Target, the uncharacterized Escherichia coli protein YfiL: MMKKFIAPLLALLVSGCQIDPYTHAPTLTSTDWYDVGMEDAISGSAIKDDDAFSDSQADRGLYLKGYAEGQKKTCQTDFTYARGLSGKSFPASCNNVENASQLHEVWQKGADENASTIRLN

Starting design, a 93-residue minibinder: SVYKELIKLLNQLVKTPSEETRQKIKNLMMPEVDSDELRKSLRVLLDAAKEYIDFKEANGGGGPPKEDNRLKRKIKKAFKDLVHLHAIKKLYQ

Computed backbone of the complex, before any changes:
Amino acid sequence: MMKKFIAPLLALLVSGCQIDPYTHAPTLTSTDWYDVGMEDAISGSAIKDDDAFSDSQADRGLYLKGYAEGQKKTCQTDFTYARGLSGKSFPASCNNVENASQLHEVWQKGADENASTIRLN
Amino acid sequence: SVYKELIKLLNQLVKTPSEETRQKIKNLMMPEVDSDELRKSLRVLLDAAKEYIDFKEANGGGGPPKEDNRLKRKIKKAFKDLVHLHAIKKLYQ
Repeated sequence: MMKKFIAPLLALLVSGCQIDPYTHAPTLTSTDWYDVGMEDAISGSAIKDDDAFSDSQADRGLYLKGYAEGQKKTCQTDFTYARGLSGKSFPASCNNVENASQLHEVWQKGADENASTIRLN
Repeated sequence: SVYKELIKLLNQLVKTPSEETRQKIKNLMMPEVDSDELRKSLRVLLDAAKEYIDFKEANGGGGPPKEDNRLKRKIKKAFKDLVHLHAIKKLYQ
């Protein structure tokens, strides 16, 4: 009896963390930190705290390089509009970029259009 | 934008069903690079739209409000999922 209830809890945890097809789990090589940084920025996550790198300046450097590239890709009007339209929050990775105010306005426009999208009359 | 055109075509499809409109949505949302995941997400959207169209047809353009709302929410969820996936796939072109 008790074993049957464990499986639903595990399924709920997996379902609550649905993975996008572009998301990649990091490996243990230093090139993986660049990809982790890119994925964090694209997913809209804030920069990781320094303790995530176990005091490795090389790992942190690769992470920040990837994060900056991810910001260039995702902190654009077209992509922030699409995030708002798809019901996603404003990406934290774009909070401090030079045009953050413009991006927030465009994201809000997408979010407003999501609320009124599909007028099935 | 691509997504504004998608909204327009989806509303047109539901209001005035046609294979021409369905094909326009397919052509609009498929990337140059084939993606099984994008194709499946688009199919979920088009199937949800068809389910709503069939419901309205079966009910003379009306129908029970609870089911009407459930089917609209199904379309909207599929729309949001497709927009998100499409935008992400475009980043990696």

The site on YfiL includes a largely nonpolar helical surface (Ile42, Phe79, Tyr81, Ala82, Leu85), a loop around Asp20, and the C-terminal tail (Thr117 to Asn121). The binder meets it with helices 1 and 4. All structures and effects here come from prediction rather than measurement, so real binding may differ. Each variant is made from, and compared with, the baseline, the best design so far.

What does N11F do in binder helix 1?

Result: The modelled interaction gets weaker. Asn11 only grazes the target's Ile118 and Leu120, and Phe11 finds no lasting partner. The binder's Tyr3 and Lys4 also lose their packing against target Tyr81.

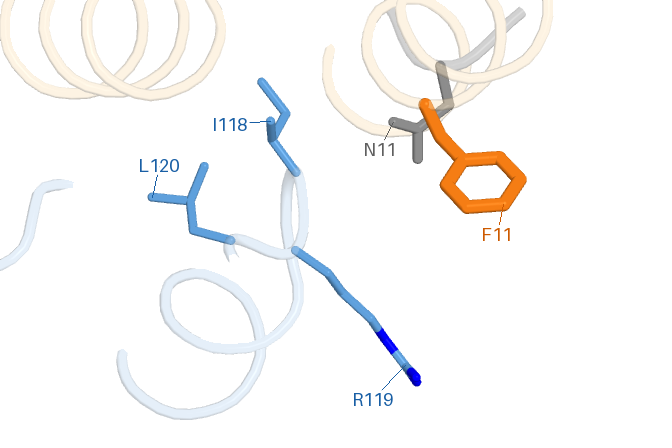
N11F, with the old side chain gray, the new one orange, and target Ile118, Arg119 and Leu120 blue. These views use one predicted model apiece and draw its polar contacts as dashes; only those that persist from model to model count as bonds in the text.

How does R22Y/H84D, in helices 2 and 4, fare?

Result: It is predicted to weaken binding. His84 hydrogen-bonds to target Asp20 and packs against Asp20 and Lys88. In a different pose, Asp84 forms a salt bridge with Lys88 but leaves Asp20, perhaps through charge repulsion. Position 22 makes no steady contact either way, although its effect is not isolated.

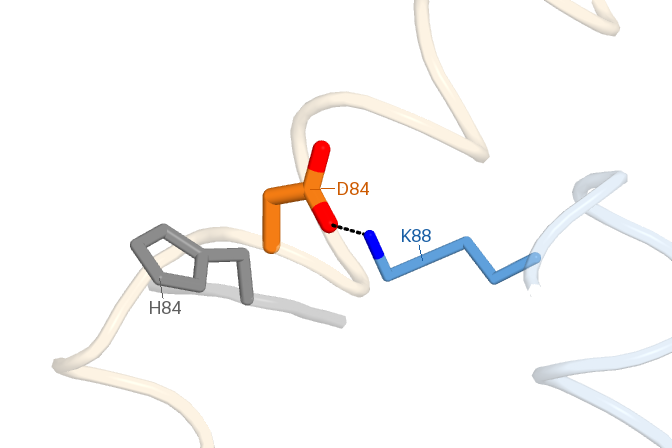
H84D beside target Lys88, with the old binder overlaid on the new pose.

What follows from E37L in helix 3?

Result: The predicted effect is negative. Glu37 brushes target Pro21, whereas Leu37 holds on to nothing. The change may leave a hydrophobic group exposed where a charged one suits the solvent.

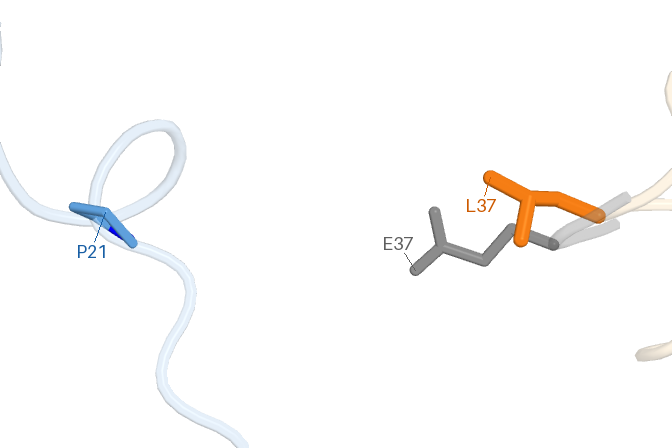
E37L near target Pro21.

What about K15S/A87L, in helices 1 and 4?

Result: The modelled interaction probably gets weaker. Position 15 stays off the target. Leu87 presses against target Phe79, Ala82 and Arg83, a patch Ala87 hardly reaches, but binder Leu91 loses target Ile42. The added bulk may disturb neighbouring packing.

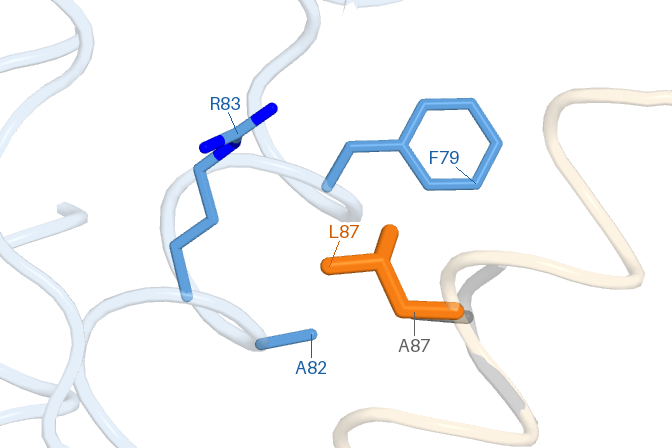
A87L with target Phe79, Ala82 and Arg83, the old binder overlaid on the new pose.

How does K72I in helix 4 compare?

Result: Predicted binding is about the same, so the baseline stays. Both side chains rest on target Leu120, suggesting that lysine's hydrocarbon stem matters more here than its charge.

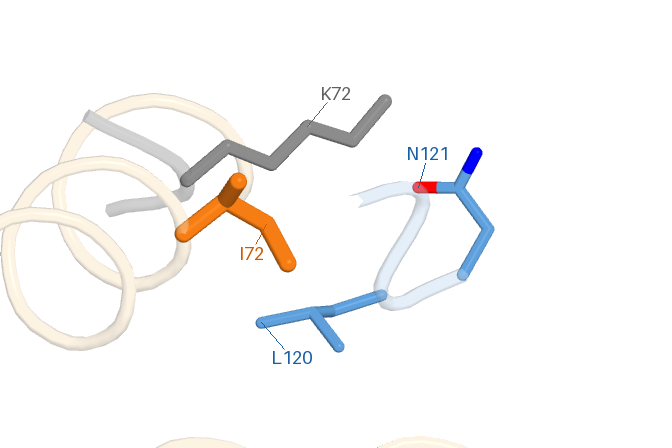
K72I with target Leu120 and Asn121.

What is the effect of L85Y/K89V, both in helix 4?

Result: The predicted effect is neutral. Binder Leu85 only skims target Pro21, and neither Lys89 nor the new residues engage the target steadily, so little seems to be at stake.

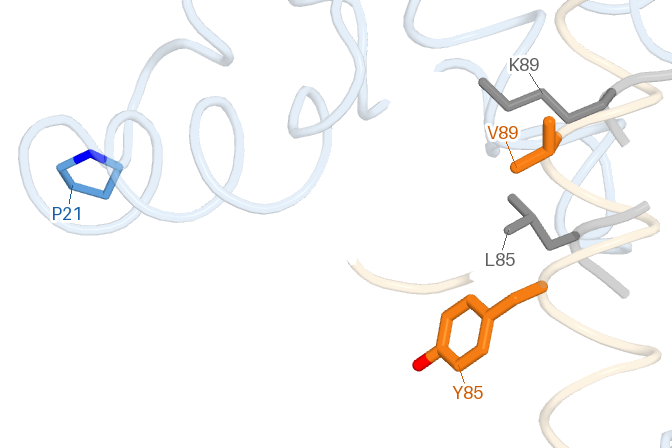
L85Y/K89V with target Pro21.

What happens with E37D in helix 3?

Result: The modelled interaction is essentially unchanged. Asp37 trades a faint contact with target Pro21 for a place near the like-charged Asp20. Set beside E37L, this suggests that keeping an acidic side chain is the safer choice.

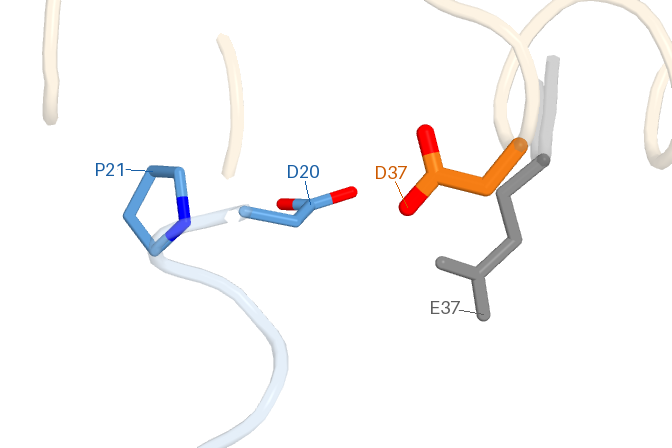
E37D near target Asp20 and Pro21.

How does L91Y, near the end of helix 4, fare?

Result: It is predicted to weaken binding. Leu91 lies against target Ile42, Lys73 and Phe79. Tyr91 keeps Phe79 but otherwise moves to target Gln76 and Asp78, hydrogen-bonding to the latter. The ring may be too large for the original niche.

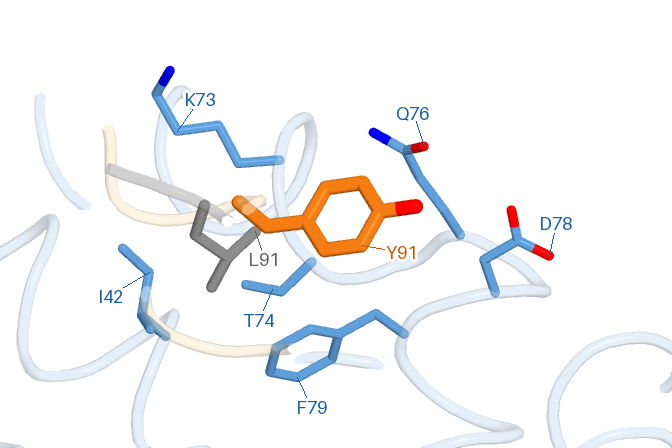
L91Y among target Ile42, Lys73, Gln76, Asp78 and Phe79.

What does E37W/K76V do in helices 3 and 4?

Result: The modelled interaction gets weaker. Trp37 covers target Asp20 and Pro21, while Val76 gives up lysine's hydrogen bond to the target's Asn114 backbone for contact with Leu120. The pose shifts, and helix 1 loses packing on target Tyr81. Either change could be responsible.

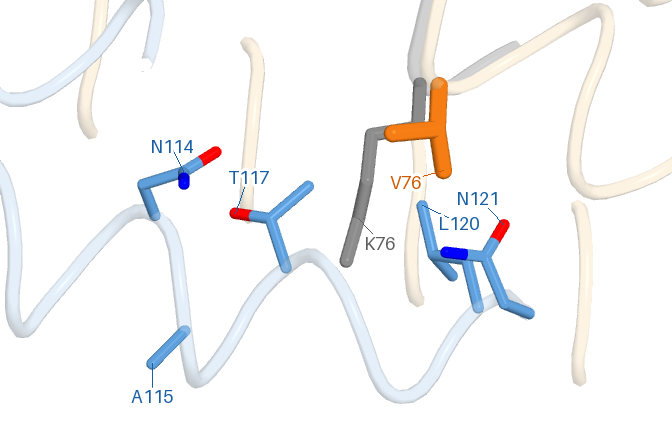
K76V with target Asn114, Thr117 and Leu120.

What comes of L91T in helix 4?

Result: The predicted effect is slightly positive, and this variant becomes the baseline. Thr91 drops leucine's contact with target Ile42, keeps Phe79, and hydrogen-bonds through its backbone to Lys73. Binder Ala87 and Ile88 now also pack on target Phe79, perhaps because the smaller residue lets the helix settle closer.

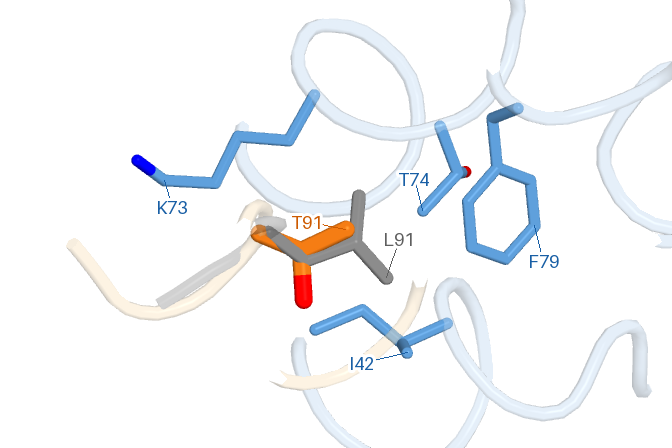
L91T with target Ile42, Lys73 and Phe79, the old binder overlaid on the new pose.

How does V83M in helix 4 compare?

Result: The modelled interaction gets much weaker. Val83 sits against target Ala82 and Leu85, while Met83 lies on Leu85 and Ser86. Binder Phe79 loses target Leu85, and binder Ala87 loses target Phe79. The longer side chain plausibly wedges the central interface apart.

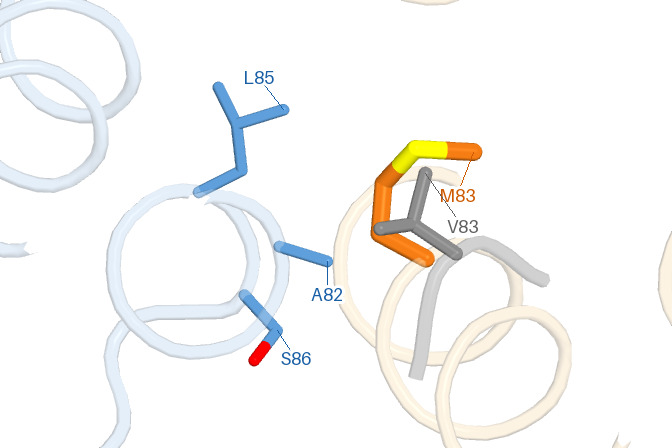
V83M with target Ala82, Leu85 and Ser86.

What about Y3R/N11F, both in helix 1?

Result: It is predicted to weaken binding greatly. In the baseline, Tyr3 packs against target Tyr81 and Ala82, and Asn11 skirts the target's tail. The variant cannot be placed reliably, so its contacts offer no explanation. Losing the aromatic ring may compound the penalty seen with N11F alone.

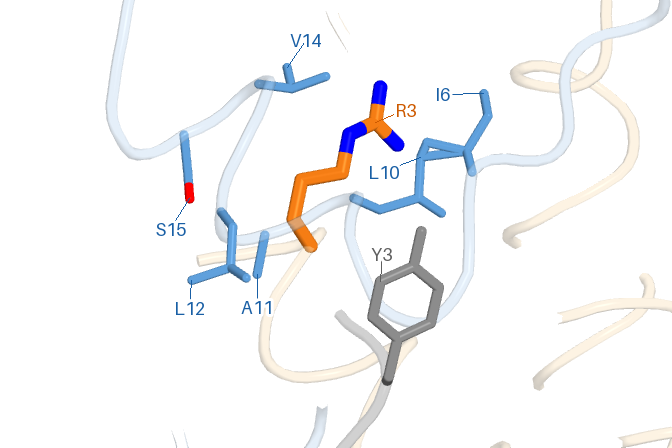
Y3R with target Ile6, Leu10 and Val14, the old binder overlaid on the new pose.

What does Y92L do at the end of helix 4?

Result: The modelled interaction gets stronger, and Y92L joins L91T in the baseline. Like tyrosine, Leu92 packs against target Ile42, but the pose shifts. Binder Ile7 gains target Glu113, and binder Asn69 reaches target Leu120 and hydrogen-bonds to the Asn121 backbone, although Thr91 loses its hydrogen bond. A smaller nonpolar residue may let the whole binder seat better.

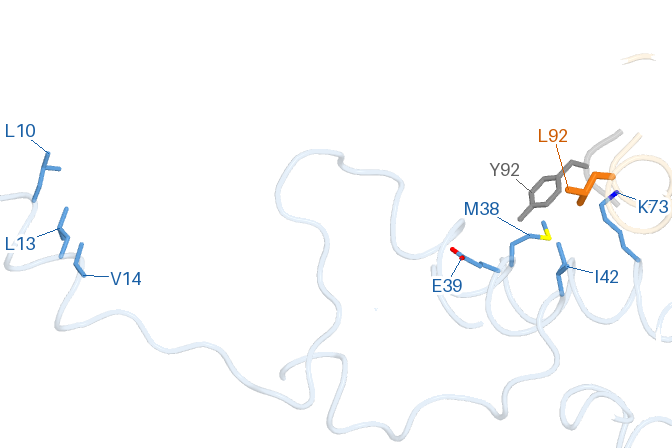
Y92L with target Met38, Glu39, Ile42 and Lys73.

How does Q12E/T91A, in helices 1 and 4, fare?

Result: It is predicted to strengthen binding slightly, and both changes enter the baseline. Position 12 has no stable target contact before or after. Thr91 packs against target Lys73 and Phe79, which Ala91 merely brushes. These contacts do not explain the gain, and neither change can be credited alone.

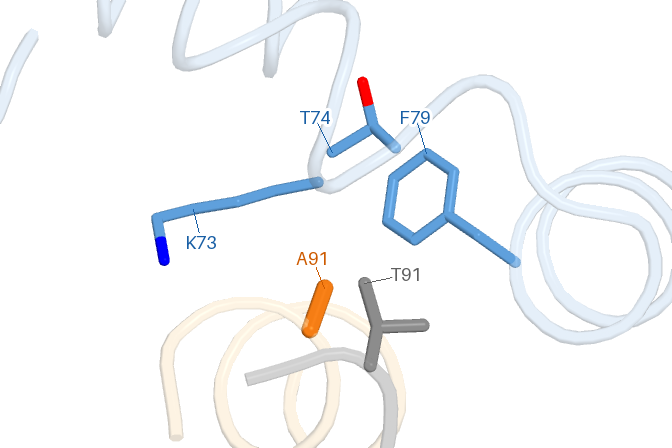
T91A with target Lys73, Thr74 and Phe79.

What follows from Y3F/I7V in helix 1?

Result: The predicted effect is about neutral, and the baseline stays. Phe3 keeps target Leu85 but loses Tyr81 and Ala82, while Val7 keeps target Glu113 and Thr117 but loses Leu85. A new salt bridge from binder Lys4 to target Glu113 may help compensate.

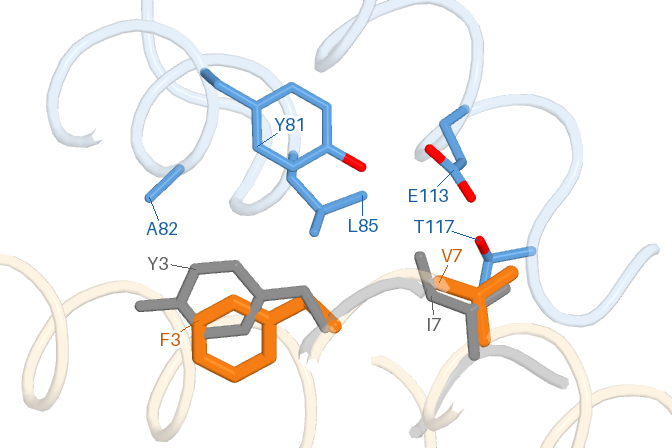
Y3F/I7V with target Tyr81, Ala82, Leu85, Glu113 and Thr117.

What happens with K80Q/V83I in helix 4?

Result: The modelled interaction hardly changes, and neither change is kept. Gln80 retains lysine's packing on target Ser86 and adds hydrogen bonds to Ser86 and Asn114. Ile83 preserves valine's contacts with target Ala82 and Leu85, suggesting that a β-branched shape fits where methionine does not.

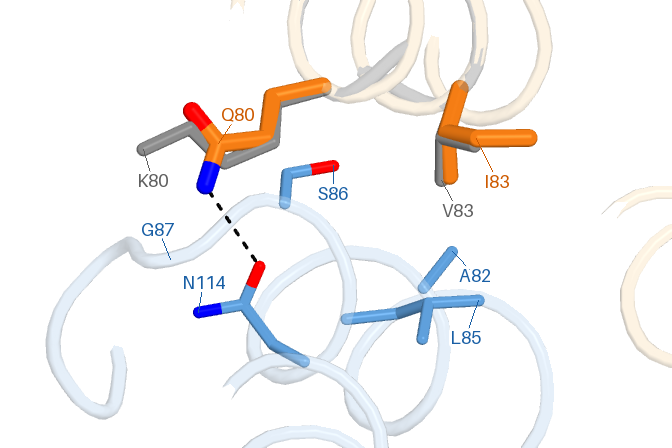
K80Q/V83I with target Ala82, Leu85, Ser86 and Asn114.

The best design carries Q12E/L91A/Y92L and is predicted to bind far more strongly than the start: SVYKELIKLLNELVKTPSEETRQKIKNLMMPEVDSDELRKSLRVLLDAAKEYIDFKEANGGGGPPKEDNRLKRKIKKAFKDLVHLHAIKKALQ

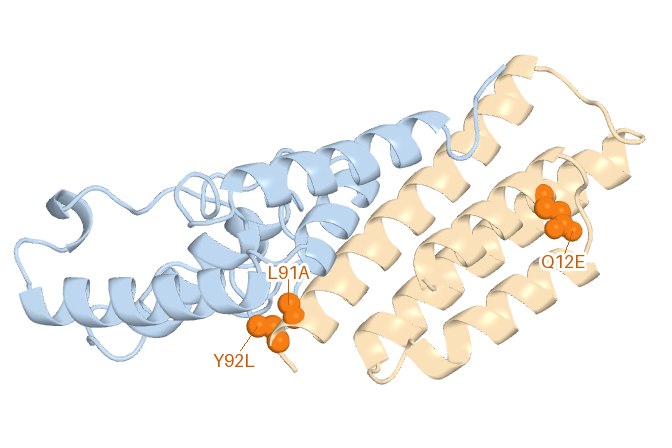
The final complex, with the target pale blue, the binder pale orange, and the Q12E/L91A/Y92L side chains as orange spheres.

The predictions favor a closely fitted, nonpolar binder face. An aromatic residue at position 3, a branched aliphatic one at 7, Phe79, and valine or isoleucine at 83 cover the surface around target Leu85. The binder's Leu10, Val14 and Ile75 gather around target Ile118, while its Asn11, Asn69 and Lys76 hydrogen-bond to the tail's backbone. Binder position 72 accepts lysine or isoleucine against target Leu120.

Toward the end of helix 4, near target Ile42 and Phe79, the predictions favor a small residue at 91, leucine at 92 and probably alanine at 87. They disfavor methionine at 83, tyrosine at 91, phenylalanine at 11 and leucine in place of an acidic residue at 37. Keeping the binder's His84 and Lys76 and avoiding arginine at 3 also look prudent, though that evidence comes only from paired changes.